# Nanobody design against 8-oxo-dGTP diphosphatase

The target is 8-oxo-dGTP diphosphatase from Bacillota.

Target sequence: MKSSNKIVVALKGVIVNEGRVLIVQRAKEDKIGGGTWECVGGKIEFGEELESALLREIKEEVGLSVTVEKLLYATTFKTDPTRQVVILTYLCSSDSSNAILSKEHSSFKWATKEQLRLLLSPEIITDFEKNNVFSIEVLN

Starting nanobody, numbered sequentially rather than by an antibody scheme: QLQLVESGGGLVQAGGSLRLSCTASGSISSAGWFRQGPGKEREFVAYIDLKVDFTYYADSVKGRFTISRDNAKNTLYLQMNSLKSEDTAVYYCAAVSSLNPSDVVWGKGTRVTVSS

Folding the sequences together gives this model.
Amino acid sequence: MKSSNKIVVALKGVIVNEGRVLIVQRAKEDKIGGGTWECVGGKIEFGEELESALLREIKEEVGLSVTVEKLLYATTFKTDPTRQVVILTYLCSSDSSNAILSKEHSSFKWATKEQLRLLLSPEIITDFEKNNVFSIEVLN
Amino acid sequence: QLQLVESGGGLVQAGGSLRLSCTASGSISSAGWFRQGPGKEREFVAYIDLKVDFTYYADSVKGRFTISRDNAKNTLYLQMNSLKSEDTAVYYCAAVSSLNPSDVVWGKGTRVTVSS
């Protein structure tokens, strides 16, 4: 039997504290995207509500309890000919900057708007520009 | 430690052209130009990802400015055409080190003045 095509839904948080966004660096030894910077988040599990899944992923990856404020945008792309990812990106707020990384990431940074533009991958920067993420009030 | 040195700023008449250079002392993976006009916050101008040769521009400069690179000289350029008085600013180069990609390094800036 041939493998079927898959659609995977991932949730990402633009987590803001004091005008800075929490970004995390994929472990350098990771074969896919090692060393790249991204927003915190992960795949939804079957049966989860969207915001609950995002809160779970944020707690697991960086140990923060955040408030989900609103959906900023959705995007999609294929990672290979048979796998499509849908990403839902939410604005989140955190009262704490005390991140505690999981083993999946090698580093974190509370990045300024300028640092985001230089550190995030081209794909993420493109999505942020198309969806006016850099213009949101809490970053300015 | 990565260092960036900008050059090429100066006085130019509106409608003119100028090319800025940014020479890096080490390997970089991405870079950008930012500018700060009189009494204004520093703003994004242009970005380049050196691994995939991807570029992106602020709307205010799109079609007039071009970011490029010369890998042999480890130098980035900002070609500025059809300059306007609102382009008057100190222009800063910023880059991410390939060896320490958690850090953004800034140059000291180069002044561009566009006279009407």

All structures and binding effects here, however plausible, are computed predictions and not measurements.

## The face around target Leu118

The first variant puts serine in place of binder Ala31 and lysine in place of Val104, and its predicted affinity is far lower than the starting design's. Originally, Ala31 just grazes target Leu118, while Val104 rests against target Gln115, Leu118 and Leu119. The variant has no reliably modelled binding position. A charge beside two leucines is a plausible cause, but the mutations are not tested separately.

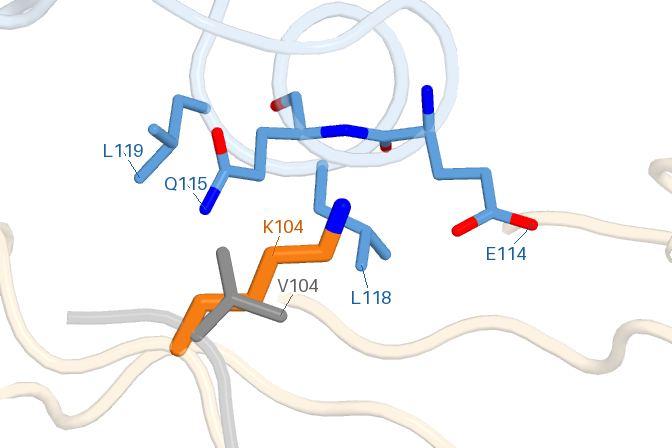
Lysine in place of binder Val104, overlaid on the earlier pose near target Gln115, Leu118 and Leu119, with the old side chain gray, the new one orange and target residues blue. Here and below, any dashes link polar atoms that lie close in one sampled model; the text goes by what most predictions agree on, which may be fewer bonds.

The starting design remains the current lead, and tyrosine in place of its Ala94 is predicted to be strongly deleterious. The alanine makes only marginal contact with target Leu118, and with tyrosine no convincing complex emerges. There may be room here for a methyl group but not for a ring.

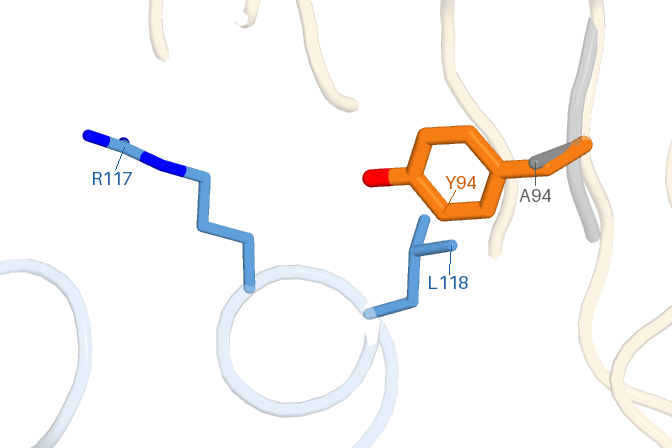
Tyrosine in place of binder Ala94, overlaid on the earlier pose beside target Arg117 and Leu118.

## The stretch from target Arg117 to Thr126

With tryptophan in place of binder Phe54, the design is inferior by the score. Both rings lie against target Pro122, so the contacts do not explain the difference.

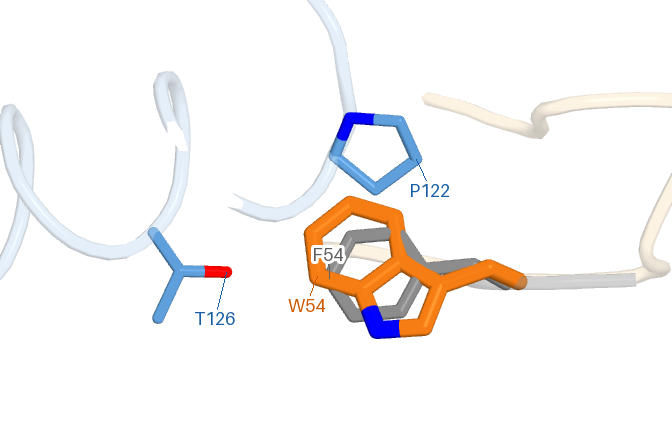
Tryptophan in place of binder Phe54, with target Pro122 and Thr126.

Glycine in place of binder Ser30, together with tryptophan in place of Tyr47, is predicted to be very harmful. In the current lead, Ser30 hydrogen bonds to the backbone of target Leu118, and Tyr47 lies across target Arg117, Leu118 and Ile125. The variant cannot be placed with confidence. Glycine removes a hydroxyl and adds flexibility, while tryptophan needs more space, and either could be responsible.

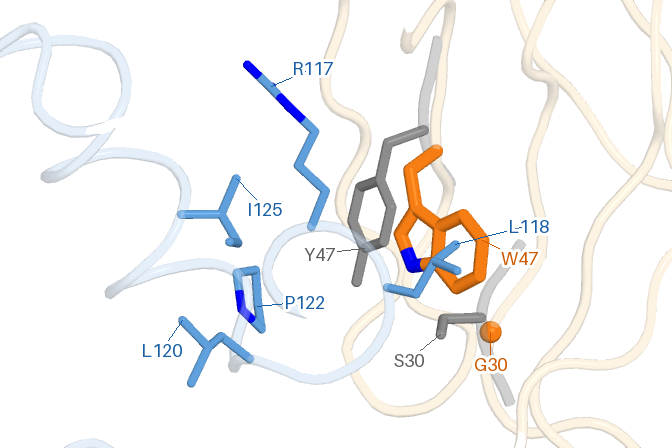
Tryptophan in place of binder Tyr47 and glycine in place of Ser30, near target Arg117, Leu118 and Ile125.

Tyrosine in place of binder Asp49 gives higher predicted affinity, and this variant becomes the current lead. Aspartate sits against target Pro122. Tyrosine keeps that contact and adds a hydrogen bond to the backbone of target Arg117. The gain could come from this bond, or from removing a charge that is costly to shield from water beside a proline ring.

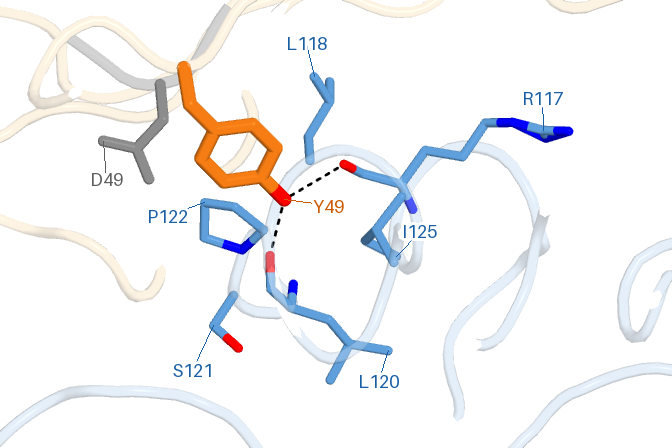
Tyrosine in place of binder Asp49, among target Arg117, Leu120, Pro122 and Ile125.

## Target Lys109 and the leucine pair

A variant with tryptophan in place of binder Ser102 and threonine in place of Val104 is far inferior by the score. In the current lead, Ser102 only brushes target Gln25, Trp37, Lys109 and Leu119, while Val104 meets target Gln115, Leu118 and Leu119. The mutated binder finds no dependable fit. Both variants that make position 104 more polar fare badly, which suggests a preference for a nonpolar side chain, although each carries another mutation.

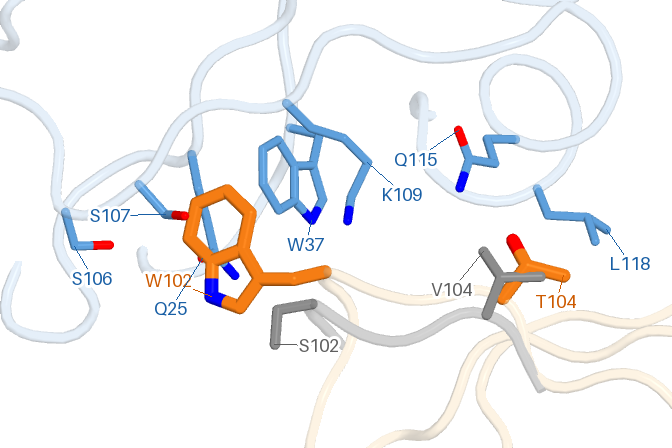
Tryptophan in place of binder Ser102 and threonine in place of Val104, overlaid on the earlier pose near target Trp37, Lys109, Gln115 and Leu118.

Threonine in place of binder Ser30 is predicted to be neutral, and serine stays. The hydrogen bond to the backbone of target Leu118 gives way to packing against the same residue. The extra methyl group may compensate for the lost bond.

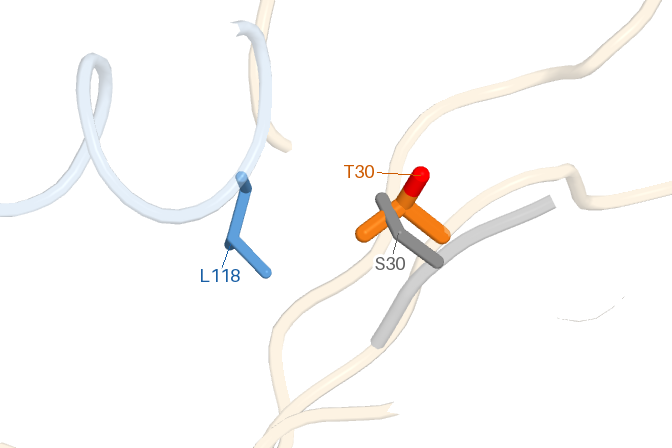
Threonine in place of binder Ser30, next to target Leu118.

## Around target Pro122

Predicted affinity is about the same with tyrosine in place of binder Phe54, so the current lead stands. Phenylalanine leans on target Pro122, whereas tyrosine only skims target Thr126. This position's contact with the proline therefore seems dispensable.

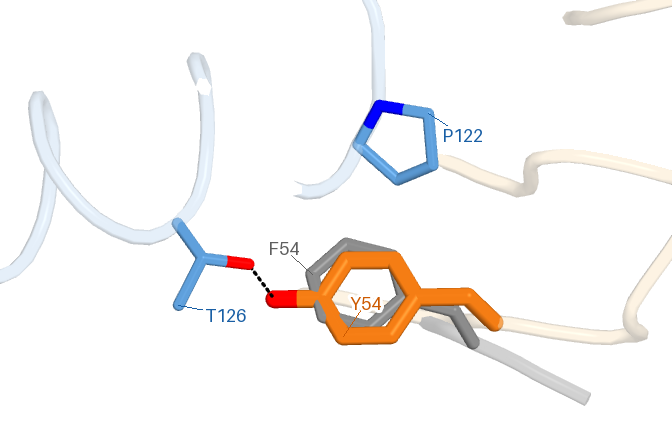
Tyrosine in place of binder Phe54, with target Pro122 and Thr126.

Asparagine in place of binder Tyr49 is predicted to be harmless, though without a gain it is not adopted. Contact with target Pro122 remains, and the hydrogen bond to the backbone of target Arg117 disappears. Asparagine is close to aspartate in shape but uncharged, yet it does about as well as tyrosine. The earlier improvement thus probably owes more to losing the negative charge than to the ring or its bond.

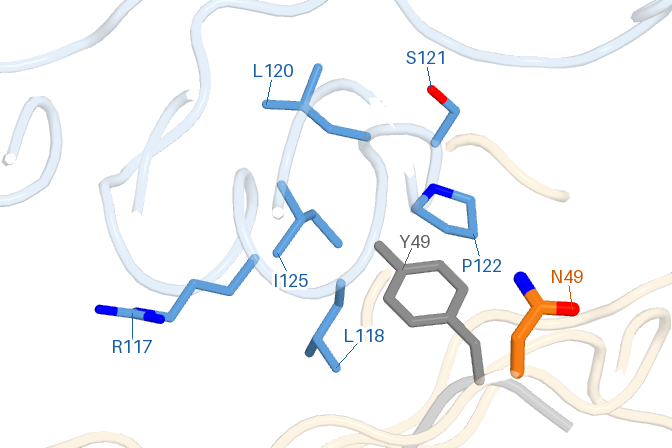
Asparagine in place of binder Tyr49, among target Arg117, Leu120, Pro122 and Ile125.

Aspartate in place of binder Phe54 is predicted to be deleterious. Packing against target Pro122 is replaced by a faint contact with target Thr126, to which binder Tyr56 gains a hydrogen bond. Since tyrosine at position 54 gives up the proline contact without penalty, the likelier cause is the new charge or the missing ring.

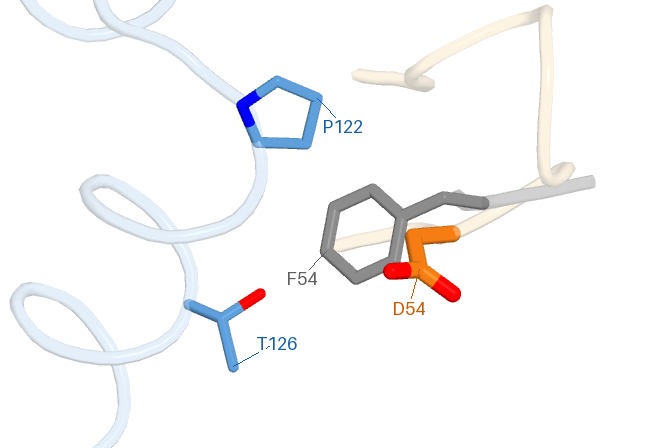
Aspartate in place of binder Phe54, with target Pro122 and Thr126.

## Along the helix from target Glu114 to Leu118

With leucine in place of binder Ser30, predicted affinity is much lower. Serine bonds to the backbone of target Leu118, while the leucine variant yields no trustworthy complex. Threonine also loses that bond and is tolerated, so leucine's bulk or its lack of a hydroxyl is the more plausible problem.

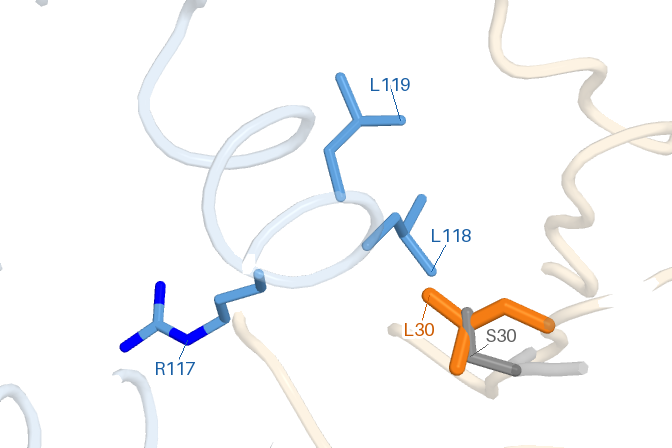
Leucine in place of binder Ser30, near target Arg117, Leu118 and Leu119.

Lysine in place of binder Gly32 is predicted to be severely harmful. Glycine lies just within reach of target Leu118, and with lysine the binder's placement becomes uncertain. A long, charged side chain probably has neither room nor a suitable partner here.

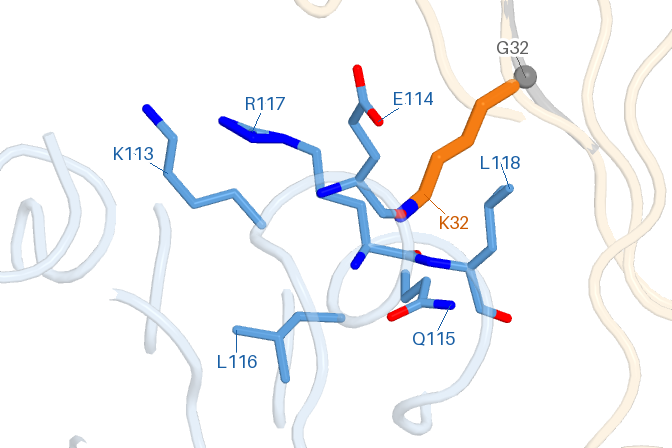
Lysine in place of binder Gly32, overlaid on the earlier pose along target Lys113 to Leu118.

## The strands at target Trp37 and Lys109

Leucine in place of binder Pro101, paired with threonine in place of Ser102, is predicted to be beneficial, and both join Tyr49 in the current lead. Leu101 retains proline's backbone hydrogen bond to target Trp37. Thr102 forms a backbone hydrogen bond to target Lys109, which Ser102 makes in the starting design but not in the preceding lead. Because these bonds use the main chain, the pair may help by adjusting the loop's shape. Neither mutation can be credited alone.

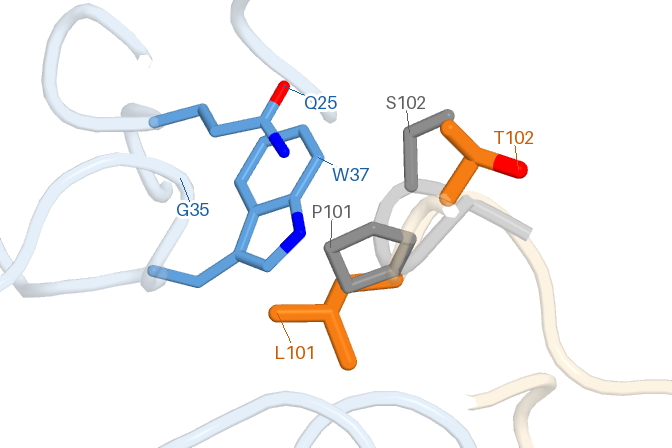
Leucine in place of binder Pro101 and threonine in place of Ser102, near target Gln25, Gly35 and Trp37.

## The loop from target Leu119 to Ser121

Phenylalanine in place of binder Ser29 is superior by the score and is carried forward. Serine has no consistent target contact, whereas the ring lightly touches target Leu118, Leu119, Leu120 and Pro122. Elsewhere, binder Ser30 and Tyr47 gain packing against target Leu118, Tyr47 gains a hydrogen bond to target Glu129, and binder Phe54 leaves target Pro122. The benefit may come as much from this resettling as from the ring covering nonpolar surface.

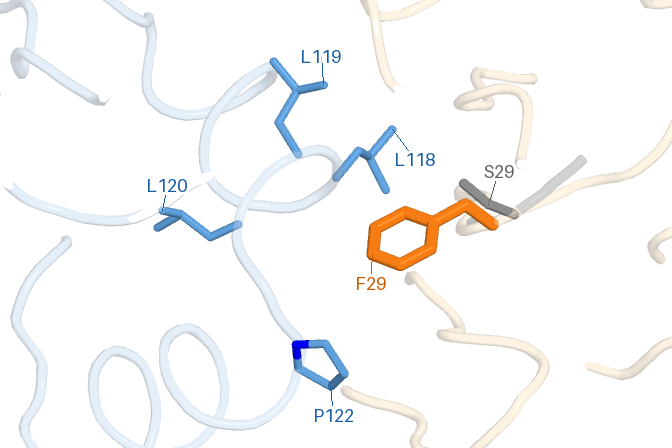
Phenylalanine in place of binder Ser29, beside target Leu118, Leu119, Leu120 and Pro122.

Tyrosine in place of binder Phe29 leaves predicted affinity essentially unchanged, and phenylalanine is kept. Tyrosine makes the same glancing contacts plus one with target Ser121, while binder Phe54 loses its packing against target Thr126. The added hydroxyl appears to offer no net advantage.

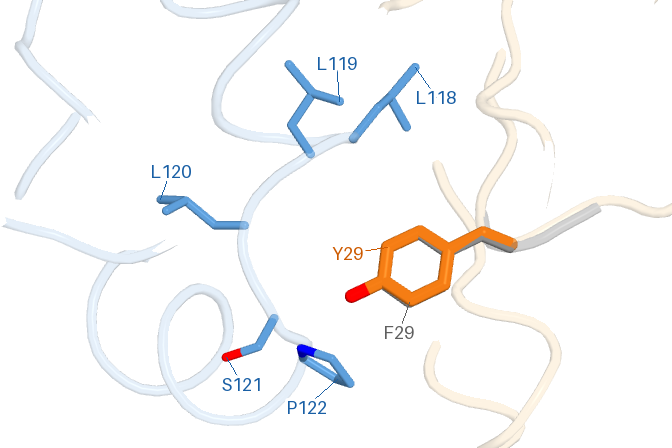
Tyrosine in place of binder Phe29, beside target Leu118 to Pro122.

## The whole interface

The best design overall carries Phe29, Tyr49, Leu101 and Thr102. Its predicted affinity is far higher than the starting design's, and its interface is modelled with confidence.

Final sequence: QLQLVESGGGLVQAGGSLRLSCTASGSIFSAGWFRQGPGKEREFVAYIYLKVDFTYYADSVKGRFTISRDNAKNTLYLQMNSLKSEDTAVYYCAAVSSLNLTDVVWGKGTRVTVSS

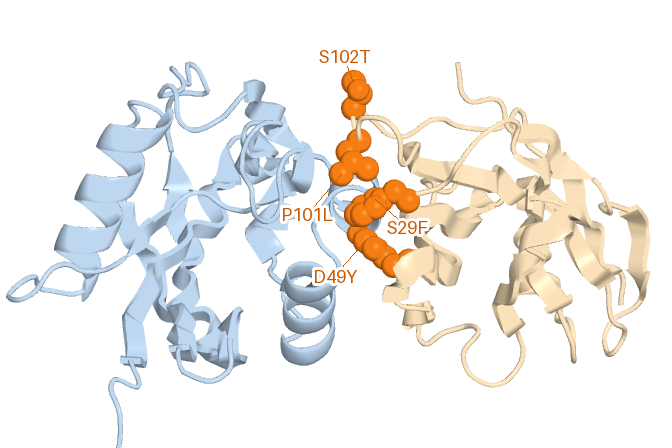
The final complex, with the target pale blue, the binder pale orange and the side chains that differ from the start as orange spheres.

The predictions favor a close, largely nonpolar fit around target Leu118, supplied by binder Phe34, Tyr47, Tyr49, Val96 and Val104. Along the same helix, binder Phe44 rests on target Arg117, while target Glu114 meets binder Trp106 and forms a salt bridge with binder Arg42. Further along, binder Val52, Phe54 and Tyr56 cover target Pro122, Thr126 and Glu129, respectively. Many of these positions are never mutated, so their value is inferred from the modelled structure alone.

At the strands, the favored design uses backbone hydrogen bonds from binder Asn100 and Leu101 to target Gln25 and Trp37. Leu101 and Thr102 are favored as a pair, although in the final model it is binder Asp103 that holds target Lys109, through a salt bridge.

Among the other binder positions, the predictions favor an uncharged residue such as tyrosine or asparagine at 49, phenylalanine or tyrosine at 29 and 54, and a small hydroxyl-bearing side chain at 30. They argue against aspartate at 49 or 54, tryptophan at 54, and large side chains at 30, 32 or 94. Keeping Tyr47 and a nonpolar residue at 104 also looks prudent, though that evidence comes only from paired mutations.